# Substitutions in a nanobody against a DUF1801 protein

The target is a DUF1801 domain-containing protein from Mucilaginibacter, possibly a single domain of it.

Target sequence: MQELDLFYLQLEEPNKSSLSTLRQHILAFDSHVTEAWKFNMPFFFYKGNRFCYFKVGRKLGTPYLGFNDGKWIDHPELVFEERSRIKIFMVDPNRELPVETINSILKAAIAIYD

Starting nanobody, numbered sequentially along the chain: EVQLVESGGGLVQAGGFLRLSCELRGSTSGLKIQAWFRQAPGKEREFVAGMHTVTYYAEFVKGRFTISRDNAKSTVYLQMSSLKPEDTAIYFCARASRLGDVDLPEEYEYWGRGTQVTVSS

Predicted starting complex, target first:
């Protein structure tokens, strides 16, 4: 079993359901989106550009979606949280995914590669 | 003007030891996060070790490498032991002012030119 799939299978609820759903949503967002295991985390690529990834915070277990080129993405829901380039979107695994917000973030993010 | 200068690379037999050094030159208030990355031919840079208030190591290190610093010399070190042929790469030091995802190269603001480490069988 590939390391990428193991990442999702080894998550505890509610993170497992939340991130597994978000994974499929991101992959379905655009036909040029692909995934790979990089830097010991799941990464997503748009037209071959490494653009976002999942991370689960070690201490609190709070998941977030990181955007590698966030500095160049202008979106009100993306925050630096003391970073200089990467911006993040915190995922609340105890609530339904905010699909409309996530879609607007993804649209803004992939646009910088067009 | 900030410059990071790596040294200490070279050719070593498997099982051997090397100590890499990275000297920070220039005015640098606030560049407190220090890291080593490596890049083998045809691969992306990968995190090796990092340091802020605590140390961080990539899983493949498995206790073989130790990151340390000498603030008086503005220098960070990577002590490498039990070297394997798969450790062959160019090793880069990097610095950042803010702690984020320590293992992602996008978090780092300044980079050295790199020093070659070659481990022969």
């Amino acid at each position: 079993m590939q390391e990428l799939d193991l990442f999702y299978l080894q998550l505890e609820e509610p993170n497992k359901s939340s991130l597994s759903t978000l994974r499929q949503h991101i992959l379905a967002f655009d036909s040029h989106v692909t995934e790979a295991w990089k830097f010991n985390m799941p990464f997503f690529f748009y037209k071959g550009n490494r653009f976002c990834y999942f991370k689960v915070g070690r201490k609190l277990g709070t998941p977030y979606l990181g955007f590698n080129d966030g500095k160049w993405i202008d979106h009100p829901e993306l925050v630096f949280e003391e970073r200089s380039r990467i911006k993040i979107f915190m995922v609340d695994p105890n609530r339904e995914l905010p699909v409309e917000t996530i879609n607007s973030i993804l649209k803004a993010a992939i646009a910088i590669y067009d | 003007e900030v410059q990071l200068v790596e040294s200490g690379g070279g050719l070593v037999q498997a099982g051997g030891f090397l100590r890499l050094s990275c000297e920070l030159r220039g005015s640098t208030s606030g560049l407190k996060i220090q890291a080593w990355f490596r890049q083998a031919p045809g691969k992306e840079r990968e995190f090796v070790a990092g340091m802020h208030t605590v140390t961080y190591y990539a899983e493949f290190v498995k206790g073989r490498f130790t990151i340390s610093r000498d603030n008086a010399k503005s220098t960070v070190y990577l002590q490498m032991s039990s070297l394997k042929p798969e450790d062959t790469a160019i090793y880069f030091c990097a610095r950042a002012s803010r702690l984020g995802d320590v293992d992602l190269p996008e978090e780092y603001e300044y980079w050295g030119r790199g020093t070659q480490v070659t481990v022969s069988s």

All structures and binding effects here were computed rather than measured, and they may be mistaken.

## The CDR3 loop

Step 1 made D103T+E106G+E107Y in CDR3 of the starting nanobody, the initial template. That template had no reliable placement on the target, so none of its residues had known contacts. In the variant, the predicted interaction was weakened. It could not be placed either, leaving the cost of removing these acidic side chains unexplained.

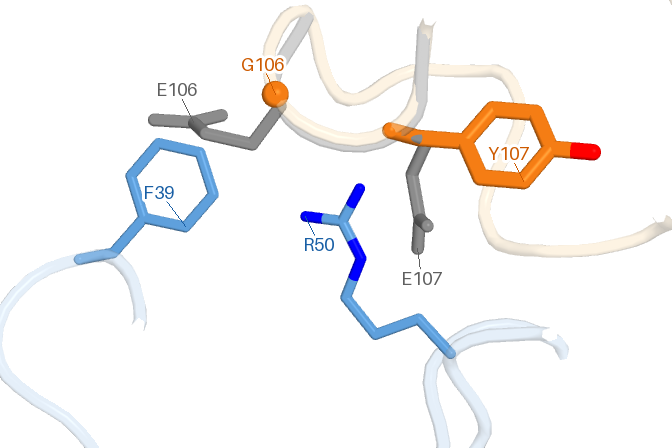
E106G+E107Y near the target's F39 and R50, with the template overlaid on the variant's pose, old side chains gray, new ones orange and target residues blue. The close-ups each come from a single predicted structure, whose polar contacts are dashed; a bond that most other predictions lack is treated as absent in the text.

Step 2, G100N+D101T+D103N, replaced a glycine and two aspartates, all without known partners, with neutral polar residues. Predicted affinity was reduced. No dependable binding geometry emerged to show why.

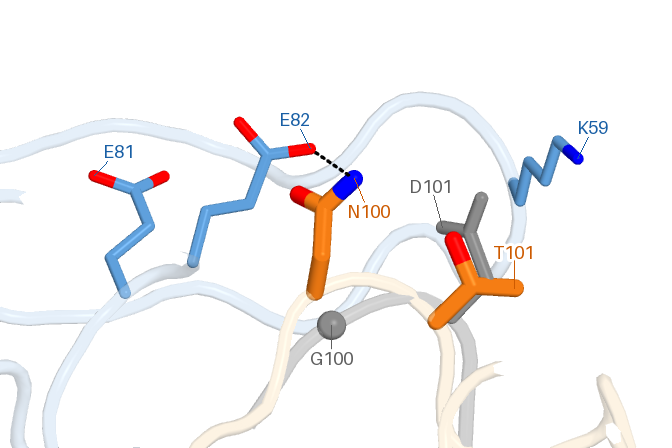
G100N+D101T near the target's K59, E81 and E82, with the template overlaid on the variant's pose.

Step 3, D101Q+L104S+P105R, exchanged an acid, a hydrophobic residue and a proline in the same unplaced loop. This form was expected to grip the target less tightly. Losing proline can make a loop more flexible, but there were no trustworthy contacts to test that explanation.

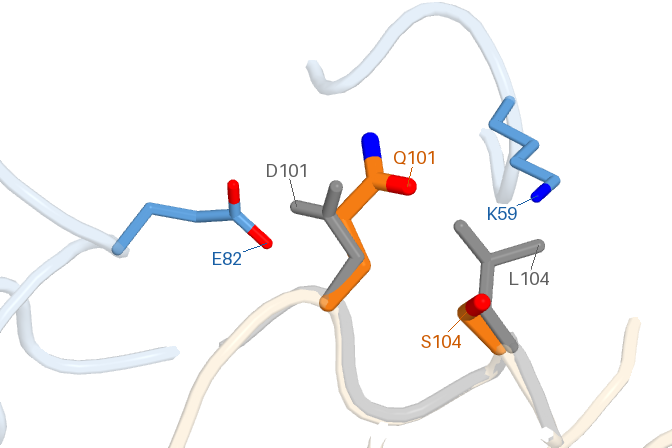
D101Q+L104S near the target's K59 and E82, with the template overlaid on the variant's pose.

Step 4, R98K+E107Y, kept a positive charge at 98 and traded an acid for an aromatic ring at 107, both positions of unknown role. The prediction was a looser binder than the template. Its position on the target remained uncertain.

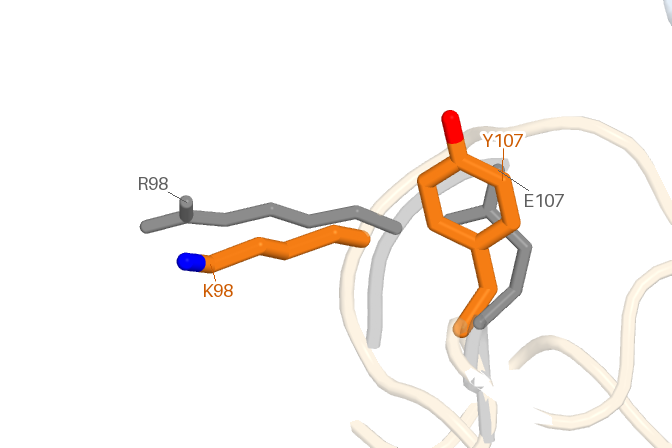
R98K+E107Y, with the template overlaid on the variant's pose and no target residue close enough to draw.

Step 5, R98Y+P105S, removed the arginine's charge and the proline's backbone constraint, neither yet tied to any contact. The modelled interaction was weakened, and the structure was too doubtful to suggest a cause.

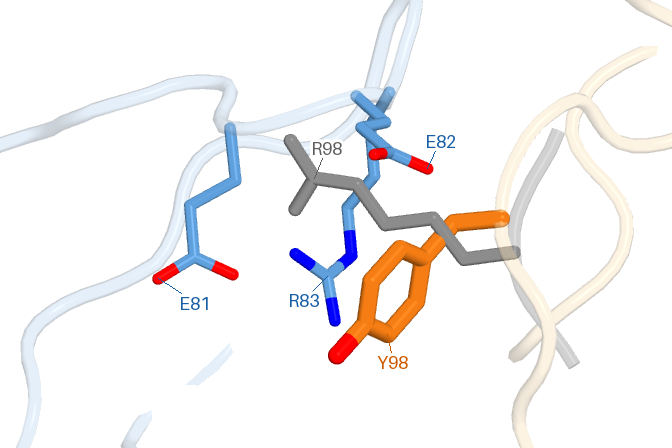
R98Y near the target's E81, E82 and R83, with the template overlaid on the variant's pose.

Step 6, G100Q+E106L+E109R, replaced a glycine and two glutamates whose partners were unknown. Predicted affinity was essentially unchanged. This variant did yield interpretable contacts: its Q100 lay against the target's E82 and R83, and its L106 against the target's F39 and F43, while R109 found no consistent partner. Leucine suits such aromatic neighbors, but the combination brought no net gain and was not carried forward.

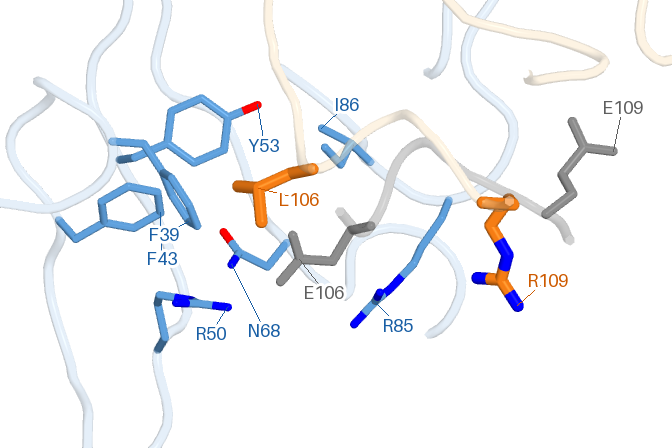
E106L+E109R with the target's F39, F43, R50, Y53, N68, R85 and I86.

Step 7, D101F+L104V, returned to the unplaced starting loop, swapping an acid for a ring and shortening a hydrophobic side chain. The computed grip on the target was less tight. With no credible placement, the two effects could not be separated.

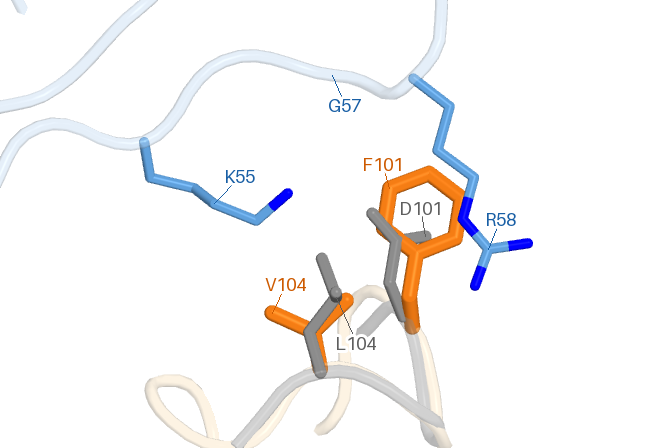
D101F+L104V near the target's K55, G57 and R58, with the template overlaid on the variant's pose.

## CDR2 and CDR3

Step 8, T53V+R98Y, exchanged a hydroxyl for a methyl in CDR2 and again put tyrosine in CDR3, at positions with no established contacts. The variant was predicted to bind more loosely than the template. Its structure offered no reliable explanation.

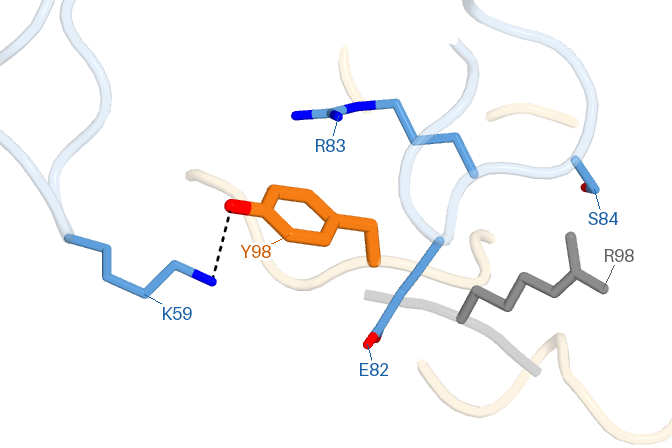
R98Y with the target's K59, E82, R83 and S84.

Step 9, D101P+E107V, replaced two CDR3 acids of undetermined role with nonpolar residues. The predicted interaction was weakened. Lost charge or a backbone constrained by proline might have mattered, though the binder again had no settled position.

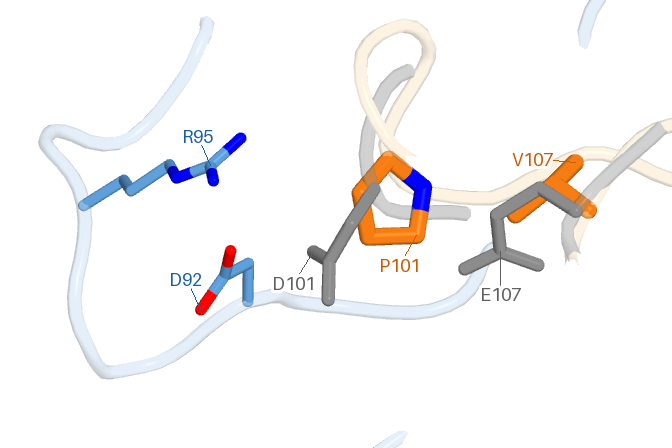
D101P+E107V near the target's D92 and R95, with the template overlaid on the variant's pose.

Step 10, R98Y+P105Y, put tyrosines at two CDR3 positions that still lacked assigned partners. Expected affinity fell. Tyrosine is common in antibody interfaces, but adding it here produced no convincing complex.

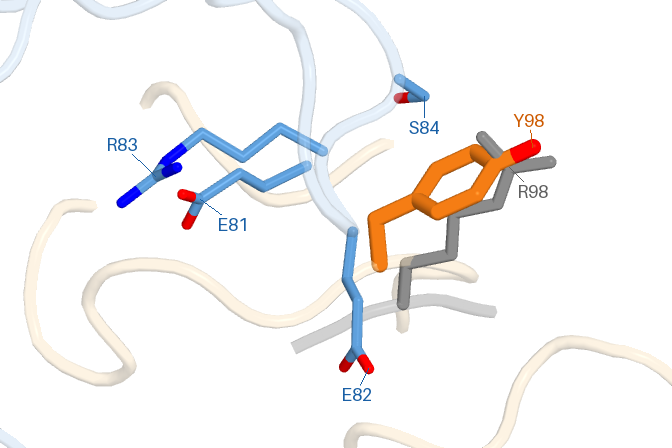
R98Y with the target's E81, E82, R83 and S84.

Step 11, R98M+D101Y+D103I, traded three charged CDR3 residues, their contacts unknown, for more hydrophobic ones. This form was modelled as holding the target less tightly. The extra nonpolar surface gave it no well-defined site.

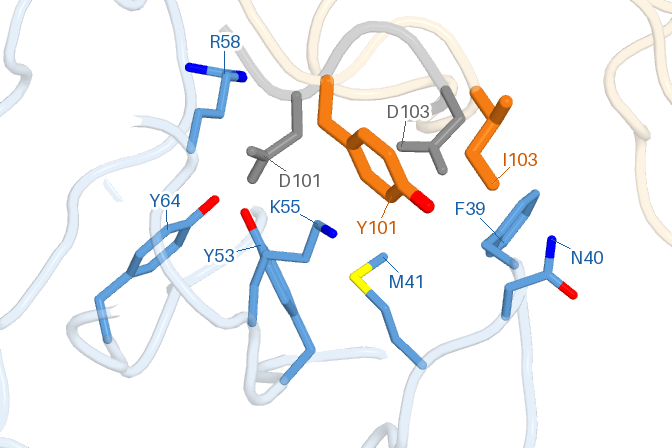
D101Y+D103I with the target's F39, M41, Y53, K55, R58 and Y64.

Step 12, R98G+P105D+E106R, removed a long side chain, replaced the proline with an acid and reversed a charge in the unplaced CDR3. The variant came out as a likely looser binder in the prediction. There were no dependable contacts to interpret, and the starting nanobody remained the template.

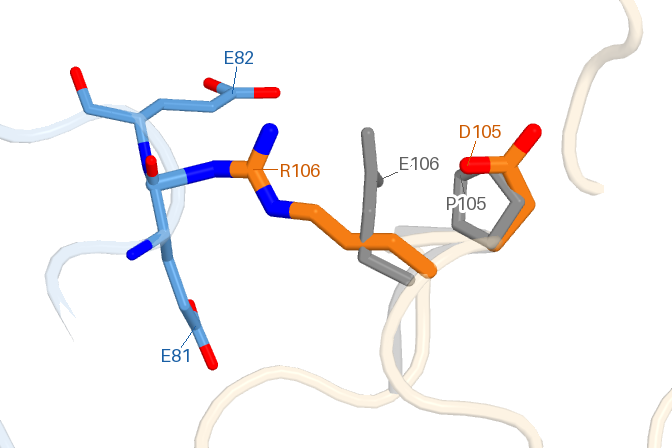
P105D+E106R near the target's E81 and E82, with the template overlaid on the variant's pose.

Step 13, H52K+L104F, put a lysine in CDR2 and enlarged a hydrophobic side chain in CDR3; neither old residue had a known partner. The predicted interaction was strengthened, and the variant became the template. Its K52 formed a salt bridge with the target's E82. Its F104 nestled against the target's F39, M41, F43, Y53 and I86, a largely nonpolar patch built from strand and loop residues.

A phenyl ring can plausibly cover more of that patch than leucine, while lysine carries a positive charge more reliably than histidine. Together they may have fixed the binder's orientation, but neither was tested alone.

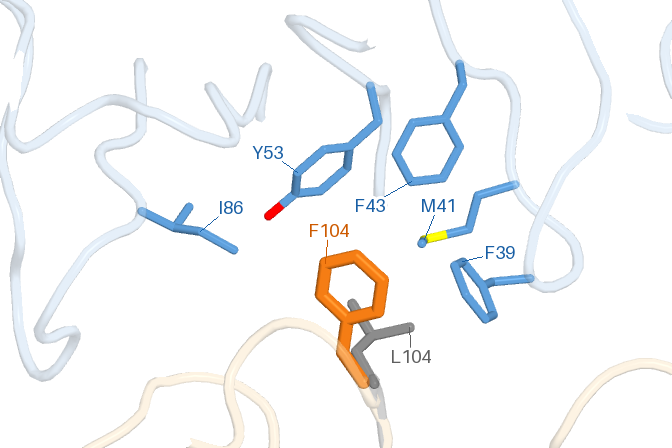
L104F among the target's F39, M41, F43, Y53 and I86, with the earlier binder overlaid on the variant's pose.

## CDR3 and the target's charged residues

Step 14 made G100I+D101K+D103N in the new template. The binder's G100 had only brushed the target's E82 and R83. Its D101 had rested against K55, hydrogen-bonded to Y64 and formed a salt bridge with R83, while its D103 had paired with K55. Predicted affinity was greatly reduced, and the variant could no longer be placed reliably. Reversing one negative charge and neutralizing another beside basic target residues was a likely cause, although the bulk of isoleucine may have contributed.

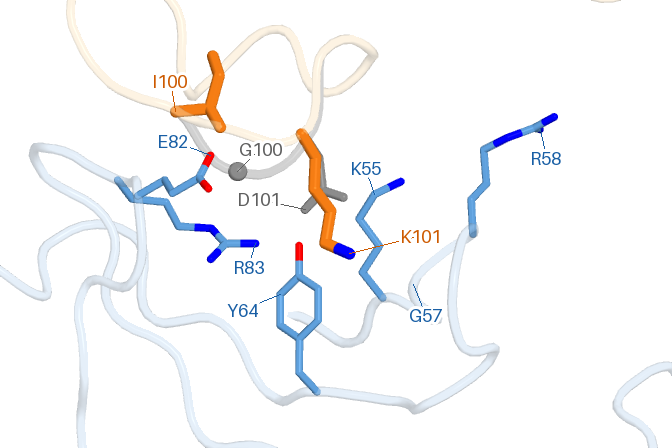
G100I+D101K near the target's K55, R58, Y64, E82 and R83, with the variant overlaid on the template's pose.

Step 15 made R98Q+E106W+E109N. The binder's R98 had lain along the target's E82, R83 and S84, and its E109 had grazed S84. Its E106 had touched the target's F39, formed a salt bridge with R50 and made hydrogen bonds with N68 and, through a backbone group, R85. This form was expected to grip far less tightly, and it had no trustworthy placement. Tryptophan could not reproduce the glutamate's polar network and may have crowded the site. Leucine at 106 had been tolerated in step 6, in a different background, so an acid may not be indispensable.

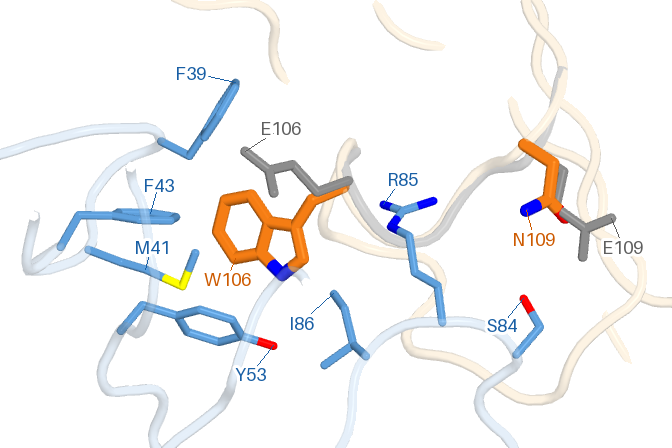
E106W+E109N near the target's F39, F43, S84, R85 and I86, with the variant overlaid on the template's pose.

## The target's E82 to I86 loop

Step 16 made R98K+L99D+E107Y. Beside R98's contacts along this target loop, the binder's L99 had shared a backbone-to-backbone hydrogen bond with E82, and its E107 had leaned on R83 and formed a salt bridge with it. The prediction was a much looser binder, with no dependable contacts left to read. Tyrosine could not keep that salt bridge, and an aspartate at 99 may have been repelled by the target's E82. Either could have contributed.

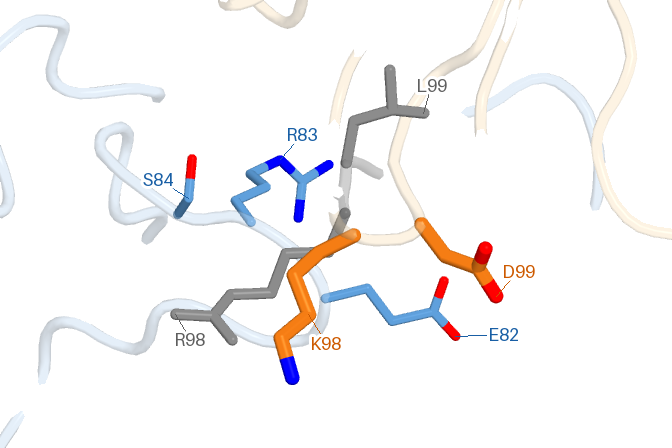
R98K+L99D near the target's E82, R83 and S84, with the variant overlaid on the template's pose.

Step 17 made K52R+L99Y+D101S. The binder's K52 and L99 had both engaged the target's E82, and its D101 had reached K55, Y64 and R83. The modelled interaction was severely weakened, and the binding geometry became uncertain. Serine removed a charge that suited those basic neighbors, and tyrosine added bulk beside a backbone pairing. Arginine could in principle still pair with E82, but its own effect was not isolated.

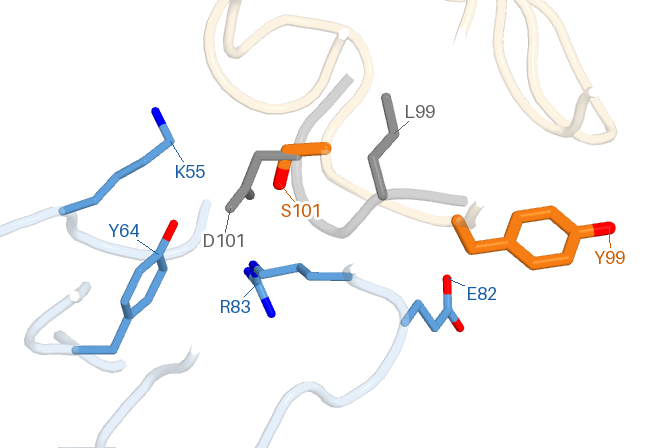
L99Y+D101S near the target's K55, Y64, E82 and R83, with the variant overlaid on the template's pose.

Step 18 made V54I+R98G+G100K. The binder's V54, in CDR2, had no consistent target contact; R98 had lain along the target's E82 to S84, and G100 had only skimmed E82 and R83. Predicted affinity improved greatly, and the variant became the template.

The binder's G98 now hydrogen-bonded through its backbone to the target's S84, including a backbone-to-backbone bond. Its K100 rested against R83, while I54 still had no steady partner. Nearby, the binder's S97 gained a hydrogen bond to S84 and its E106 gained contact with F43. Its D101 exchanged close packing with K55 for a salt bridge and let go of Y64 and R83.

Removing the arginine side chain probably let CDR3 settle closer to the target loop. Glycine cannot take sole credit, however: it arrived with two other substitutions, and had not rescued the different combination in step 12.

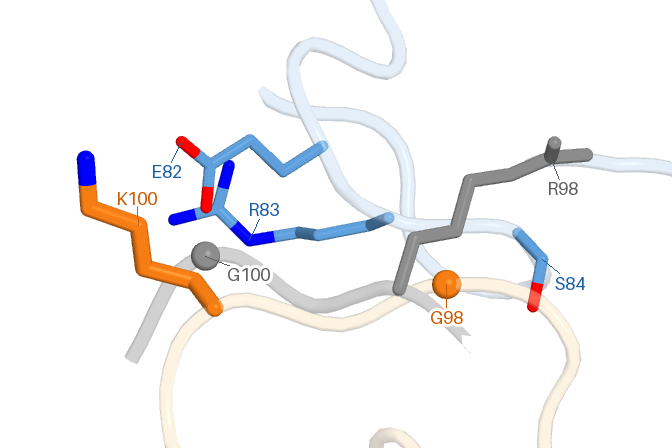
R98G+G100K with the target's E82, R83 and S84.

Step 19 made K100R+Y108I. The binder's K100 had rested on the target's R83, and its Y108 had lightly touched R85. This form was predicted to grip far less tightly, could not be placed reliably and was not kept. Those modest contacts do not explain so large a loss. Arginine may have fitted poorly beside R83, or the tyrosine may have supported the shape of CDR3.

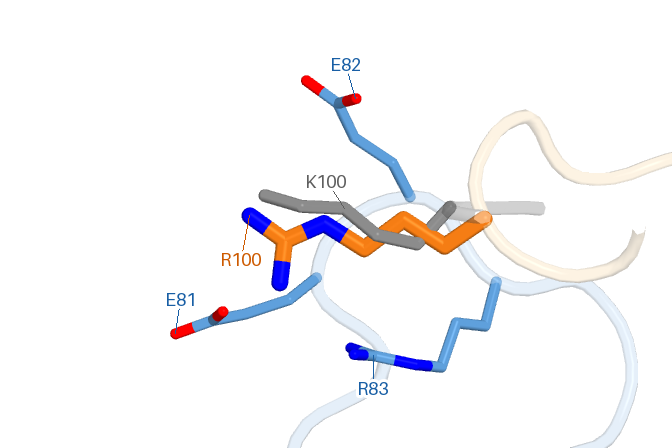
K100R near the target's E81, E82 and R83, with the variant overlaid on the template's pose.

## The whole interface

The best design was the step 18 template, carrying H52K+V54I+R98G+G100K+L104F. It was predicted to bind far better than the starting nanobody, with moderate confidence in the modelled interface.

Its sequence: EVQLVESGGGLVQAGGFLRLSCELRGSTSGLKIQAWFRQAPGKEREFVAGMKTITYYAEFVKGRFTISRDNAKSTVYLQMSSLKPEDTAIYFCARASGLKDVDFPEEYEYWGRGTQVTVSS

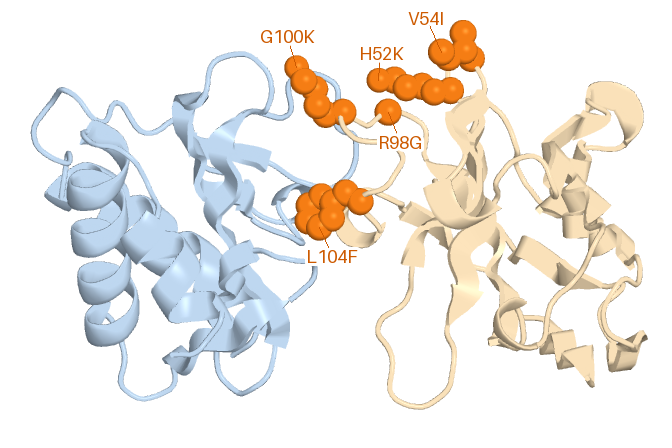
The whole final complex, with the target pale blue, the binder pale orange and side chains that differ from the start as orange spheres.

The predictions favored an aromatic anchor surrounded by complementary charges. The binder's F104 covered the target's F39, M41, F43, Y53 and I86, with P105 also touching F39. Along the neighboring target loop, they favored backbone pairing from G98 to S84 and from L99 to E82, supported by hydrogen bonds from the binder's S97 and E109 to S84. Lysine suited binder positions 52, opposite E82, and 100, against R83.

Acidic binder residues answered the target's basic ones. D101 paired with K55 and R58, D103 with R58, E106 with R50 and R85, and E107 with R83. In the framework, the binder's E44 paired with the target's K38 and also contacted F39.

Combinations to avoid included those that removed the acids at 101, 103 or 107, put tryptophan at 106, placed aspartate or tyrosine at 99, or joined arginine at 100 with isoleucine at 108. Since every substitution came with others, these position-by-position preferences remain inferences. Overall, the predictions favored phenylalanine at 104, glycine at 98 and lysines at 52 and 100, with the acidic residues of CDR3 left in place.